Interviewer: The target is an HTH marR-type domain-containing protein from Victivallales, with this sequence: MGVDRTYAIRQHRRFMDSWFKLDRNYCRLLKRWDISINTLWVLEHLQRHPEGGEPAVLADQVNMLRQTMTLTLDQLEKRGYLCRTPHKTDRRRKIVTLTPPGQAFAAEVLDVVTGFELAAMEALTGEELEALVENSVKYQEAFEKSLESESKNGSGE

The starting nanobody, numbered sequentially along its chain, is: QVQLQESGGGLVQAGGSLRLSCAGSGRISDYDWMAWFRQAPGKEREFVSSISKNGDTTVYRDSVKGRFTIARDNAANAVYLQMNSLKPEDTAVYYCAAFSDKPGRWYWGQGTQVTVSS

A model of the two together, with the target as the first chain:
């Protein structure tokens, strides 16, 4: 049994305002290193994969437009944090890897960011944190189900 | 390509010290960086420290700064990691690695176990 639409509209505004504030706080935190949240996601991924990855595959894995990925990688390379290497079987394709300075930078950034995230979670009670996680999953599943329902209706076949 | 062999690992009590060594079968002076990584059980391999080709630049993960010192001796074809004030959290397999800017690739050793007991 769900909520009525008028109540949902009011809560939707509050929910969106909370998301915008969270995004702003991430931007404020990342300013100390002069990086974007897109760069944060790239660093998180490459730190876990020292062997590197193809830019196109990386863009798909972090849900980033390919041109945005290219700009992000260019900025990291200019700062000395990554290298591009020819692909083993097709030298026109490139593999990107973090350099030793890039590995240290990624570790610093991610350790600090994770510290803020965990501190925020610890400000909640166990019940509040469990509810936040559970309800976030529930919301995401409901959204996905609506997309799937529209897709089936649209296909009509 | 270089073959890297680590040694010097072992069991040590918290607060103790170990010195890891890494010997290369090829010339380590051919690589732009030499480095140490570590991997604890159930965790991803993580960067620990690196040293530039000429030894003039060293980089450390914050959690090991002041406790660990990396050094390279190109004449002896070796890299060292002096680990002081060891903590149980430093328990891991430690890997020597070489990095070449061209082609932008890491080359790995076999690993040596370091265990720090409380």
């Amino acid at each position: 049994m769900g909520v009525d639409r008028t109540y949902a509209i009011r809560q939707h505004r509050r929910f969106m305002d909370s998301w915008f504030k969270l995004d702003r706080n991430y931007c404020r935190l990342l300013k100390r290193w002069d990086i974007s949240i897109n760069t944060l996601w790239v660093l998180e991924h490459l730190q876990r994969h020292p062997e590197g990855g193809e830019p196109a595959v990386l863009a798909d894995q972090v849900n980033m437009l390919r041109q945005t990925m290219t700009l992000t990688l260019d900025q990291l390379e200019k700062r000395g944090y990554l290298c591009r290497t020819p692909h083993k079987t097709d030298r026109r394709r490139k593999i990107v890897t973090l350099t030793p300075p890039g590995q240290a930078f990624a570790a610093e950034v991610l350790d600090v960011v994770t510290g803020f995230e965990l501190a925020a979670m610890e400000a909640l009670t166990g019940e509040e944190l469990e509810a936040l996680v559970e309800n976030s999953v529930k919301y995401q599943e409901a959204f996905e189900k609506s997309l799937e329902s529209e897709s089936k209706n649209g296909s009509g076949e | 390509q270089v073959q890297l062999q680590e040694s010097g690992g072992g069991l040590v009590q918290a607060g103790g010290s170990l010195r890891l060594s890494c010997a290369g079968s090829g010339r380590i002076s051919d690589y732009d960086w030499m480095a140490w990584f570590r991997q604890a059980p159930g965790k991803e391999r993580e960067f620990v420290s690196s040293i530039s080709k000429n030894g003039d630049t060293t980089v450390y993960r914050d959690s090991v700064k002041g406790r660990f010192t990396i050094a390279r001796d190109n004449a002896a074809n070796a890299v060292y990691l002096q680990m002081n004030s060891l903590k149980p959290e430093d328990t891991a397999v430690y890997y020597c690695a070489a990095f070449s800017d061209k082609p932008g690739r890491w080359y790995w050793g076999q690993g040596t176990q370091v265990t720090v007991s409380s």

Designer: All structures and outcomes here are a model's predictions, plausible but unconfirmed by measurement.

Interviewer: Does F99Y, in the binder's CDR3, sacrifice binding strength?

Designer: Yes, predicted strength drops, and the starting design stays. Its F99 rests against the target's C83, T99 and P100, whereas the mutant has no reliable placement. Tyrosine adds only a hydroxyl, so I infer that a polar tip suits this largely nonpolar contact poorly.

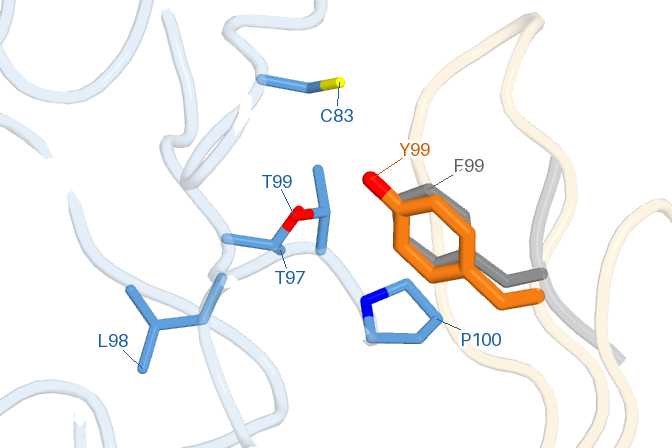
F99Y near the target's C83, T99 and P100, with the old side chain gray, the new one orange and target residues blue. Here and below, any dashes link polar atoms that lie close in one sampled model; the description keeps to bonds found in a majority of the models.

Interviewer: Does P103F+G104L improve the fit with the target?

Designer: No, predicted binding worsens sharply, so neither edit stays. Both original CDR3 residues hydrogen-bond through their backbones to the target's T85, and the glycine also reaches T97. The mutant cannot be placed confidently. Two bulky side chains may disrupt this close approach to the target's strands, though their effects can't be separated here.

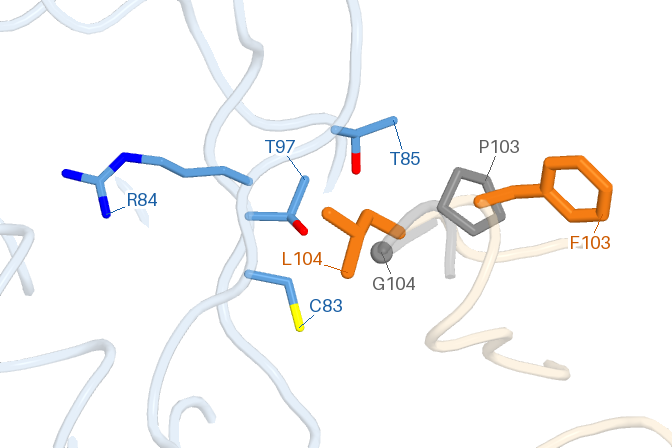
P103F+G104L laid onto the earlier pose, near the target's C83, T85 and T97.

Interviewer: Any binding penalty from F99H+P103A?

Designer: Yes, a predicted penalty, and we keep the starting design. Histidine puts a more polar ring where phenylalanine meets the target's C83, T99 and P100, while alanine replaces the rigid proline lying against its T85. No dependable pose emerges, and either edit could be responsible.

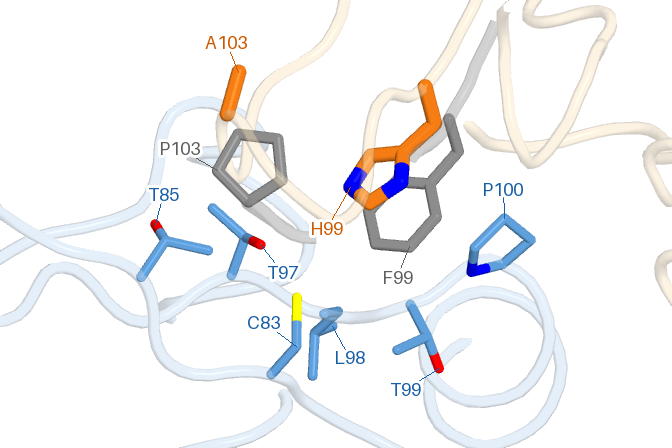
F99H+P103A near the target's C83, T85, T99 and P100.

Interviewer: What's P103L+W106V likely to do to binding?

Designer: Likely diminish it greatly, so the pair is dropped. The binder's W106, in CDR3, covers the target's P100 and hydrogen-bonds to its L98 backbone. Valine offers neither a broad ring nor a side-chain donor. That may explain why the model finds no convincing pose, but the proline beside the target's T85 changes too.

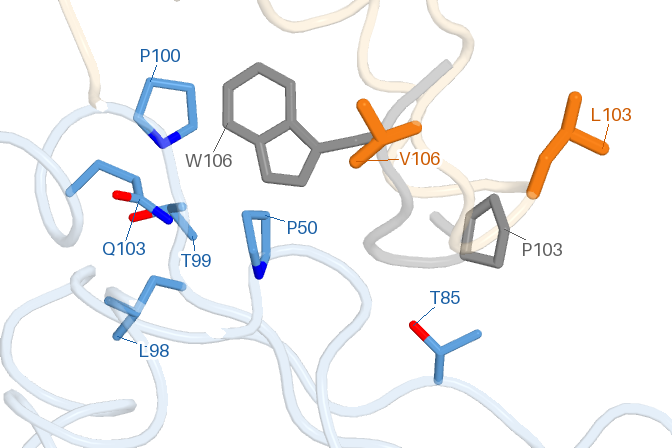
P103L+W106V laid onto the earlier pose, near the target's T85, L98 and P100.

Interviewer: Is this a worse binder after S50M+P103D than the best design so far?

Designer: No, it is predicted to bind better, and both edits carry forward. In CDR2, serine only grazes the target's P100, while methionine settles against P100 and A104. The aspartate gives up proline's packing and backbone bond with the target's T85, hardly reaching it. The binder's F47 trades the target's Q103 for A107, and its W33 loses the target's P101. Methionine's longer, nonpolar reach onto the helix plausibly helps, but neither edit is tested alone.

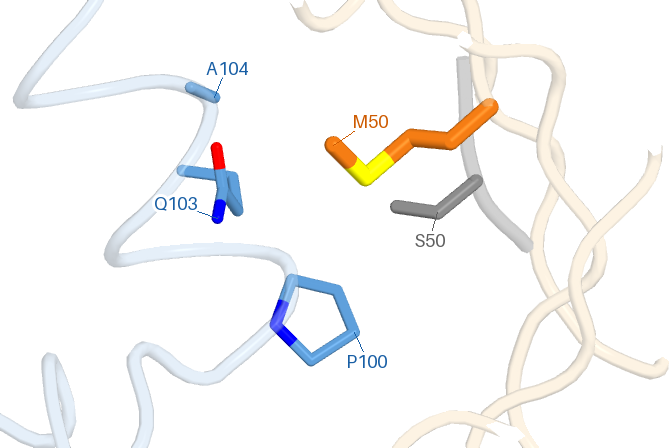
S50M beside the target's P100, Q103 and A104.

Interviewer: With D103F+R105Q, would you call the result a stronger or weaker binder?

Designer: Neither; its predicted binding is comparable, so the best design so far stands. Phenylalanine, like aspartate, just brushes the target's T85. Glutamine removes a positive CDR3 charge near the target's K88 and makes only glancing contact with its C83 and T85. Removing that apparent repulsion brings no net gain in this pairing.

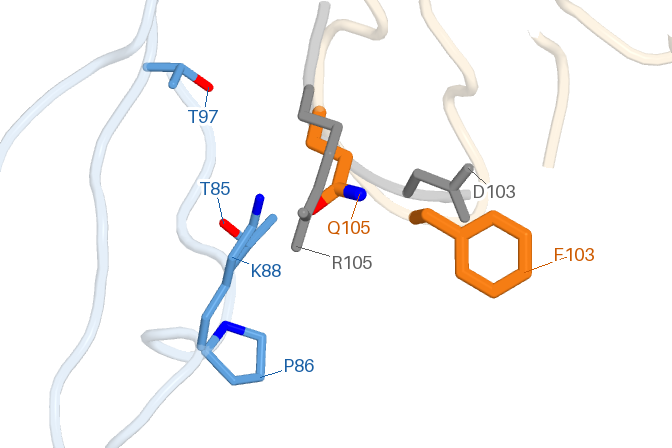
D103F+R105Q near the target's T85, K88 and T97.

Interviewer: Does G104S sacrifice binding strength?

Designer: Yes, the model predicts a loss, and glycine stays. Its backbone hydrogen-bonds to the target's T97, but the mutant adopts a different pose, with serine against the target's E108. Even a small side chain may interfere with the loop shape or close approach that glycine allows.

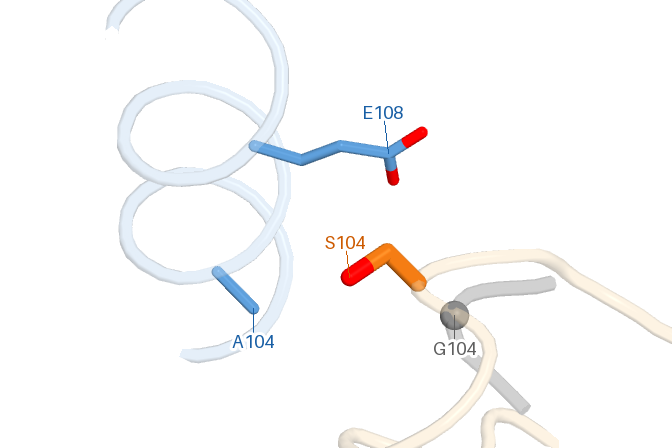
G104S near the target's A104 and E108, with the old binder laid onto the new pose.

Interviewer: Does V59N+R105L improve the fit?

Designer: Yes, predicted binding improves, making this the best design so far. In CDR2, asparagine sits against the target's A104, which valine only skims. Leucine removes the positive charge near the target's K88 and lightly touches its T85 and T97. The binder's W33 also regains the target's P101. Closer packing and less repulsion could both contribute, although the earlier glutamine mutant loses that charge without benefit.

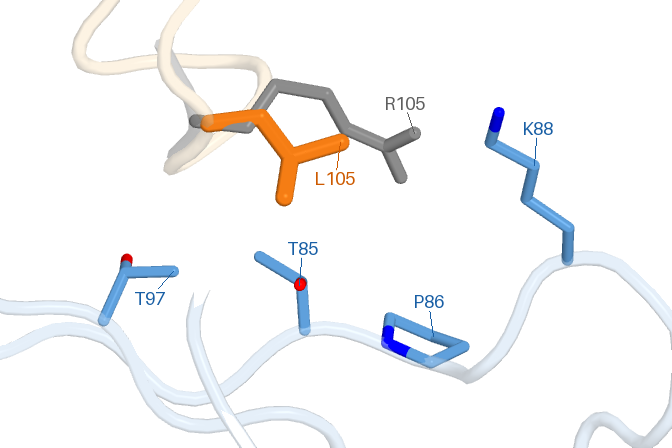
R105L near the target's T85, K88 and T97.

Interviewer: Any binding penalty from G104L+L105Y?

Designer: Yes, a heavy predicted penalty, and both are discarded. Before the edits, glycine bonds to the target's T97 and leucine grazes its T85 and T97; afterward, no pose is trustworthy. Given the serine result, I suspect the loss of glycine, but this pair doesn't isolate it.

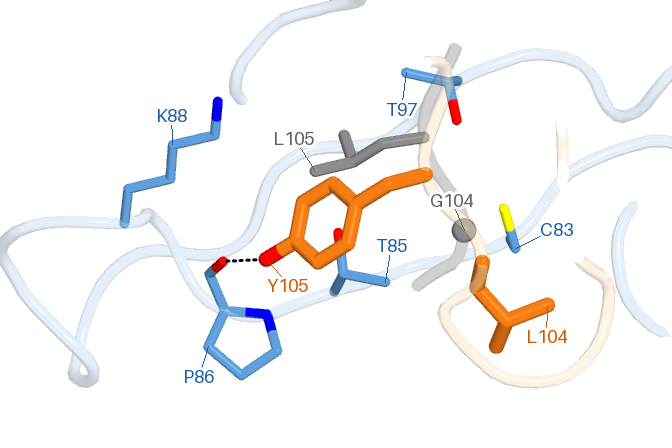
G104L+L105Y near the target's T85, K88 and T97.

Interviewer: What's G104N likely to do to binding?

Designer: Likely weaken it severely, so glycine remains. The model can no longer place the binder reliably, leaving no assurance of the backbone bond to the target's T97. Asparagine can form hydrogen bonds of its own, which suggests that polarity is no substitute for glycine's compactness and flexibility.

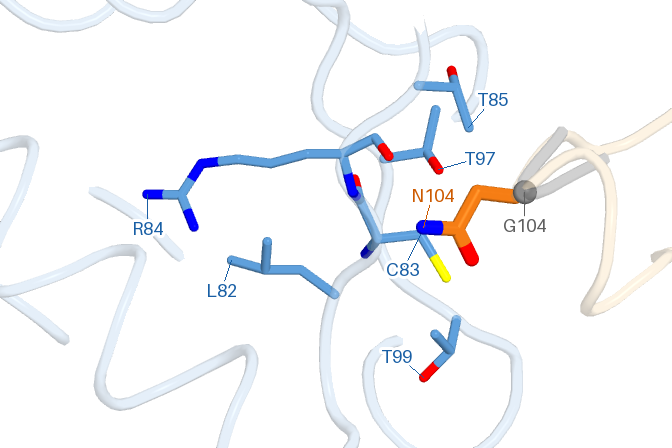
G104N laid onto the earlier pose, near the target's C83, T85 and T97.

Interviewer: Is this a worse binder after W106Y than the best design so far?

Designer: No, it is predicted to bind far better, and the edit carries forward. Tyrosine keeps tryptophan's packing on the target's P100 and a hydrogen bond to its L98 backbone. It adds packing against the target's P50 and T97 and a bond to its T99 backbone. The binder's D101 also comes against the target's C83. A slimmer ring tipped with a hydroxyl, which can both donate and accept hydrogen bonds, seems well matched to this spot.

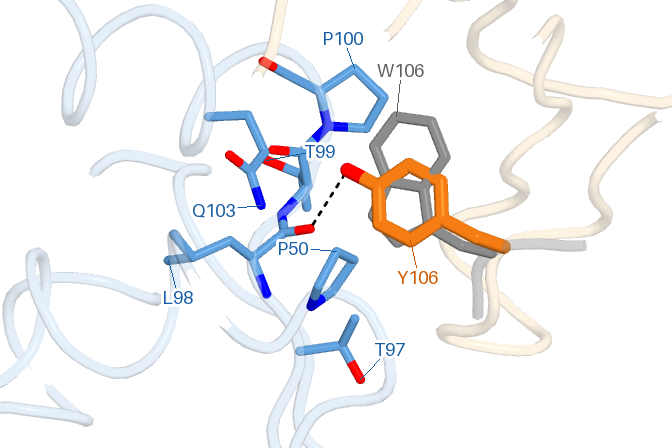
W106Y among the target's P50, T97, L98, T99 and P100.

Interviewer: With F99W, would you call the result stronger or weaker?

Designer: Neither; predicted strength is comparable, and phenylalanine stays. Tryptophan retains the target's C83, T99 and P100 and adds T97 and L98, while the binder's M50 picks up the target's A104. However, the binder's D101 loses the target's C83, and its G104 loses the bond to the target's T97. A larger, mostly nonpolar ring apparently fits, with gains and losses cancelling.

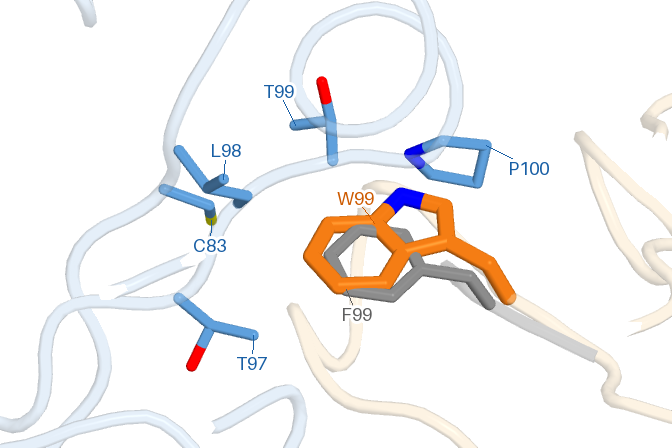
F99W near the target's C83, T97, L98, T99 and P100.

Interviewer: Does D101F+Y106V sacrifice binding strength?

Designer: Yes, a great deal in the prediction, so neither is kept. The binder shifts to another pose. Its CDR3 position 101 leaves the target's C83 for Y81, A104, F105 and E108, and valine meets the target's R79 in place of all tyrosine's contacts. Losing that ring and its hydrogen bonds is a plausible cause, though the new phenylalanine may also favor the shift.

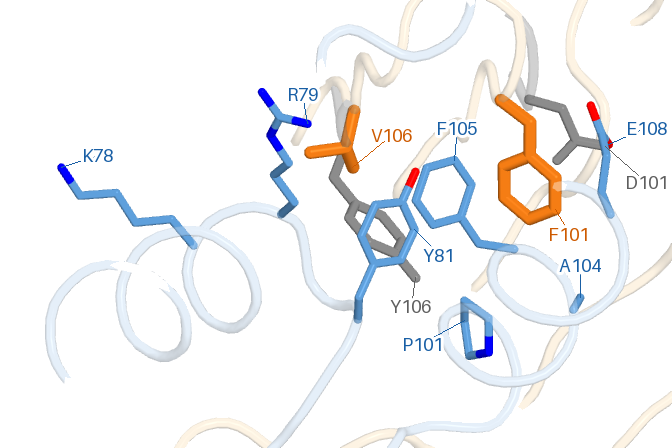
D101F+Y106V near the target's R79, Y81, A104, F105 and E108, with the old binder laid onto the new pose.

Interviewer: Does L105Y alone improve the fit?

Designer: No, predicted binding is essentially unchanged, and leucine stays. Tyrosine leans on the target's K88, which leucine now only brushes, but the binder's D101 loses the target's C83. This tolerance points to the glycine replacement as the likely trouble in G104L+L105Y, although the surrounding design has since changed.

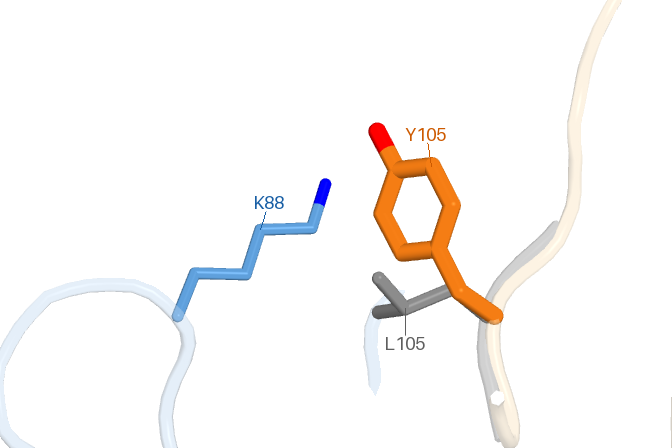
L105Y beside the target's K88.

Interviewer: Any binding penalty from N59T?

Designer: None predicted, and no bonus either, so asparagine remains. Both residues rest against the target's A104, and the binder's M50 gains contact there too. This contact doesn't seem to require asparagine's amide.

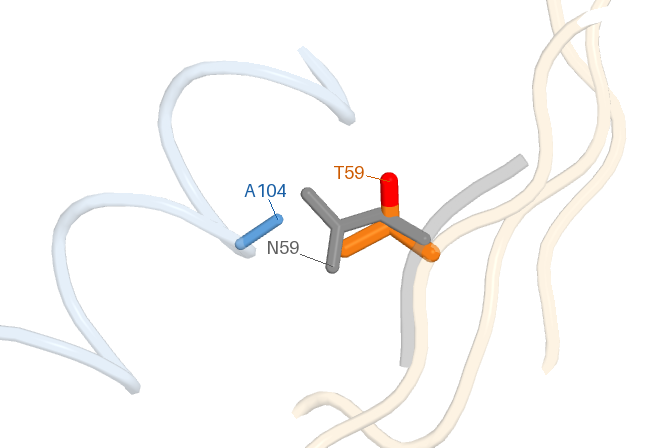
N59T beside the target's A104.

Interviewer: What's L105F likely to do to binding?

Designer: Likely nothing, and we keep leucine. Its slight contact with the target's K88 gives way to no consistent contact for phenylalanine, and the binder's D101 again loses the target's C83. Position 105 appears to be peripheral.

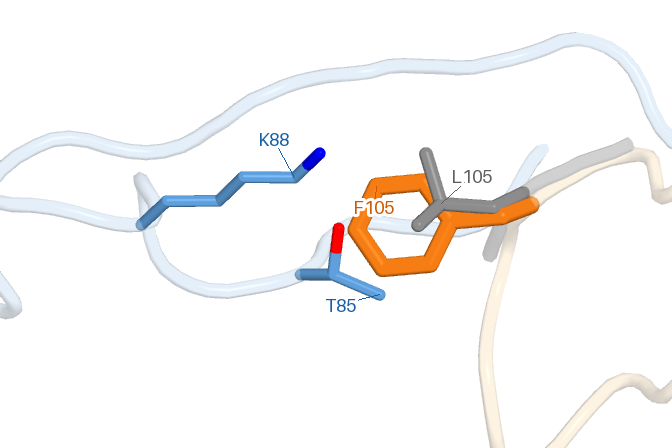
L105F near the target's T85 and K88.

Interviewer: Is this a worse binder after N59V+D103P than the best design so far?

Designer: Yes, it is predicted to bind far worse, and both edits are dropped. Asparagine lies against the target's A104 and aspartate skims its T85, but the mutant has no credible pose. Those contacts don't explain so large a loss. Both edits restore starting residues, so their effect may depend on the other changes now present.

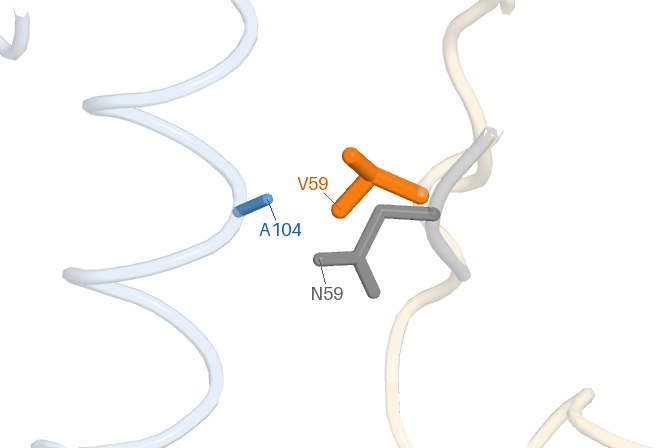
N59V laid onto the earlier pose, beside the target's A104.

Interviewer: Which design comes out best overall?

Designer: The one carrying S50M+V59N+P103D+R105L+W106Y, which has a confidently modelled interface and is predicted to bind far better than the start. Its sequence is: QVQLQESGGGLVQAGGSLRLSCAGSGRISDYDWMAWFRQAPGKEREFVSMISKNGDTTNYRDSVKGRFTIARDNAANAVYLQMNSLKPEDTAVYYCAAFSDKDGLYYWGQGTQVTVSS

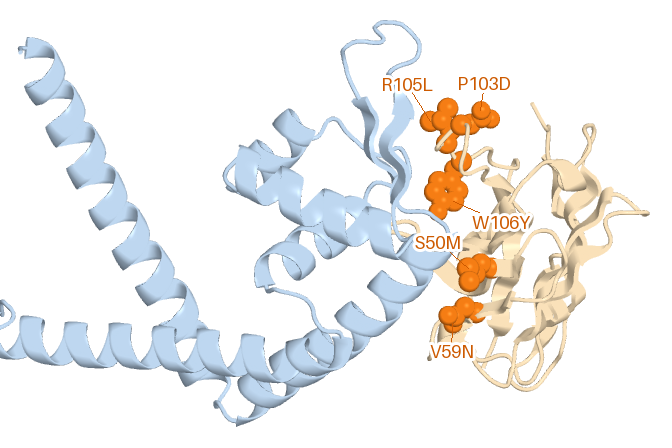
The whole final complex, with the target pale blue, the binder pale orange and side chains that differ from the start as orange spheres.

Interviewer: What does this target want from a binder?

Designer: The predictions favor close packing around the target's P100 and hydrogen bonds to the stretch just before it. In the binder's CDR3, that means tyrosine at 106 to reach the target's L98 and T99 backbone, a mostly nonpolar aromatic residue at 99, and glycine at 104 for the bond to the target's T97.

The binder's W33 and M50 cover the target's P100 and P101, and asparagine or threonine at binder position 59 meets its A104. The framework, never edited here, contributes too: F37 and F47 lie against the target's Q103, E44 against its R48 and W108 against its P50, while R61 forms a salt bridge with its D111. Binder position 105 accepts leucine, tyrosine or phenylalanine.

The predictions argue against replacing the binder's G104 or putting tyrosine at its position 99. Histidine at 99, valine at 106, and restoring valine at 59 with proline at 103 also look unfavorable, though these appear only in pairs of edits. Extra contacts alone are a poor guide, since a larger side chain can cost its neighbors theirs.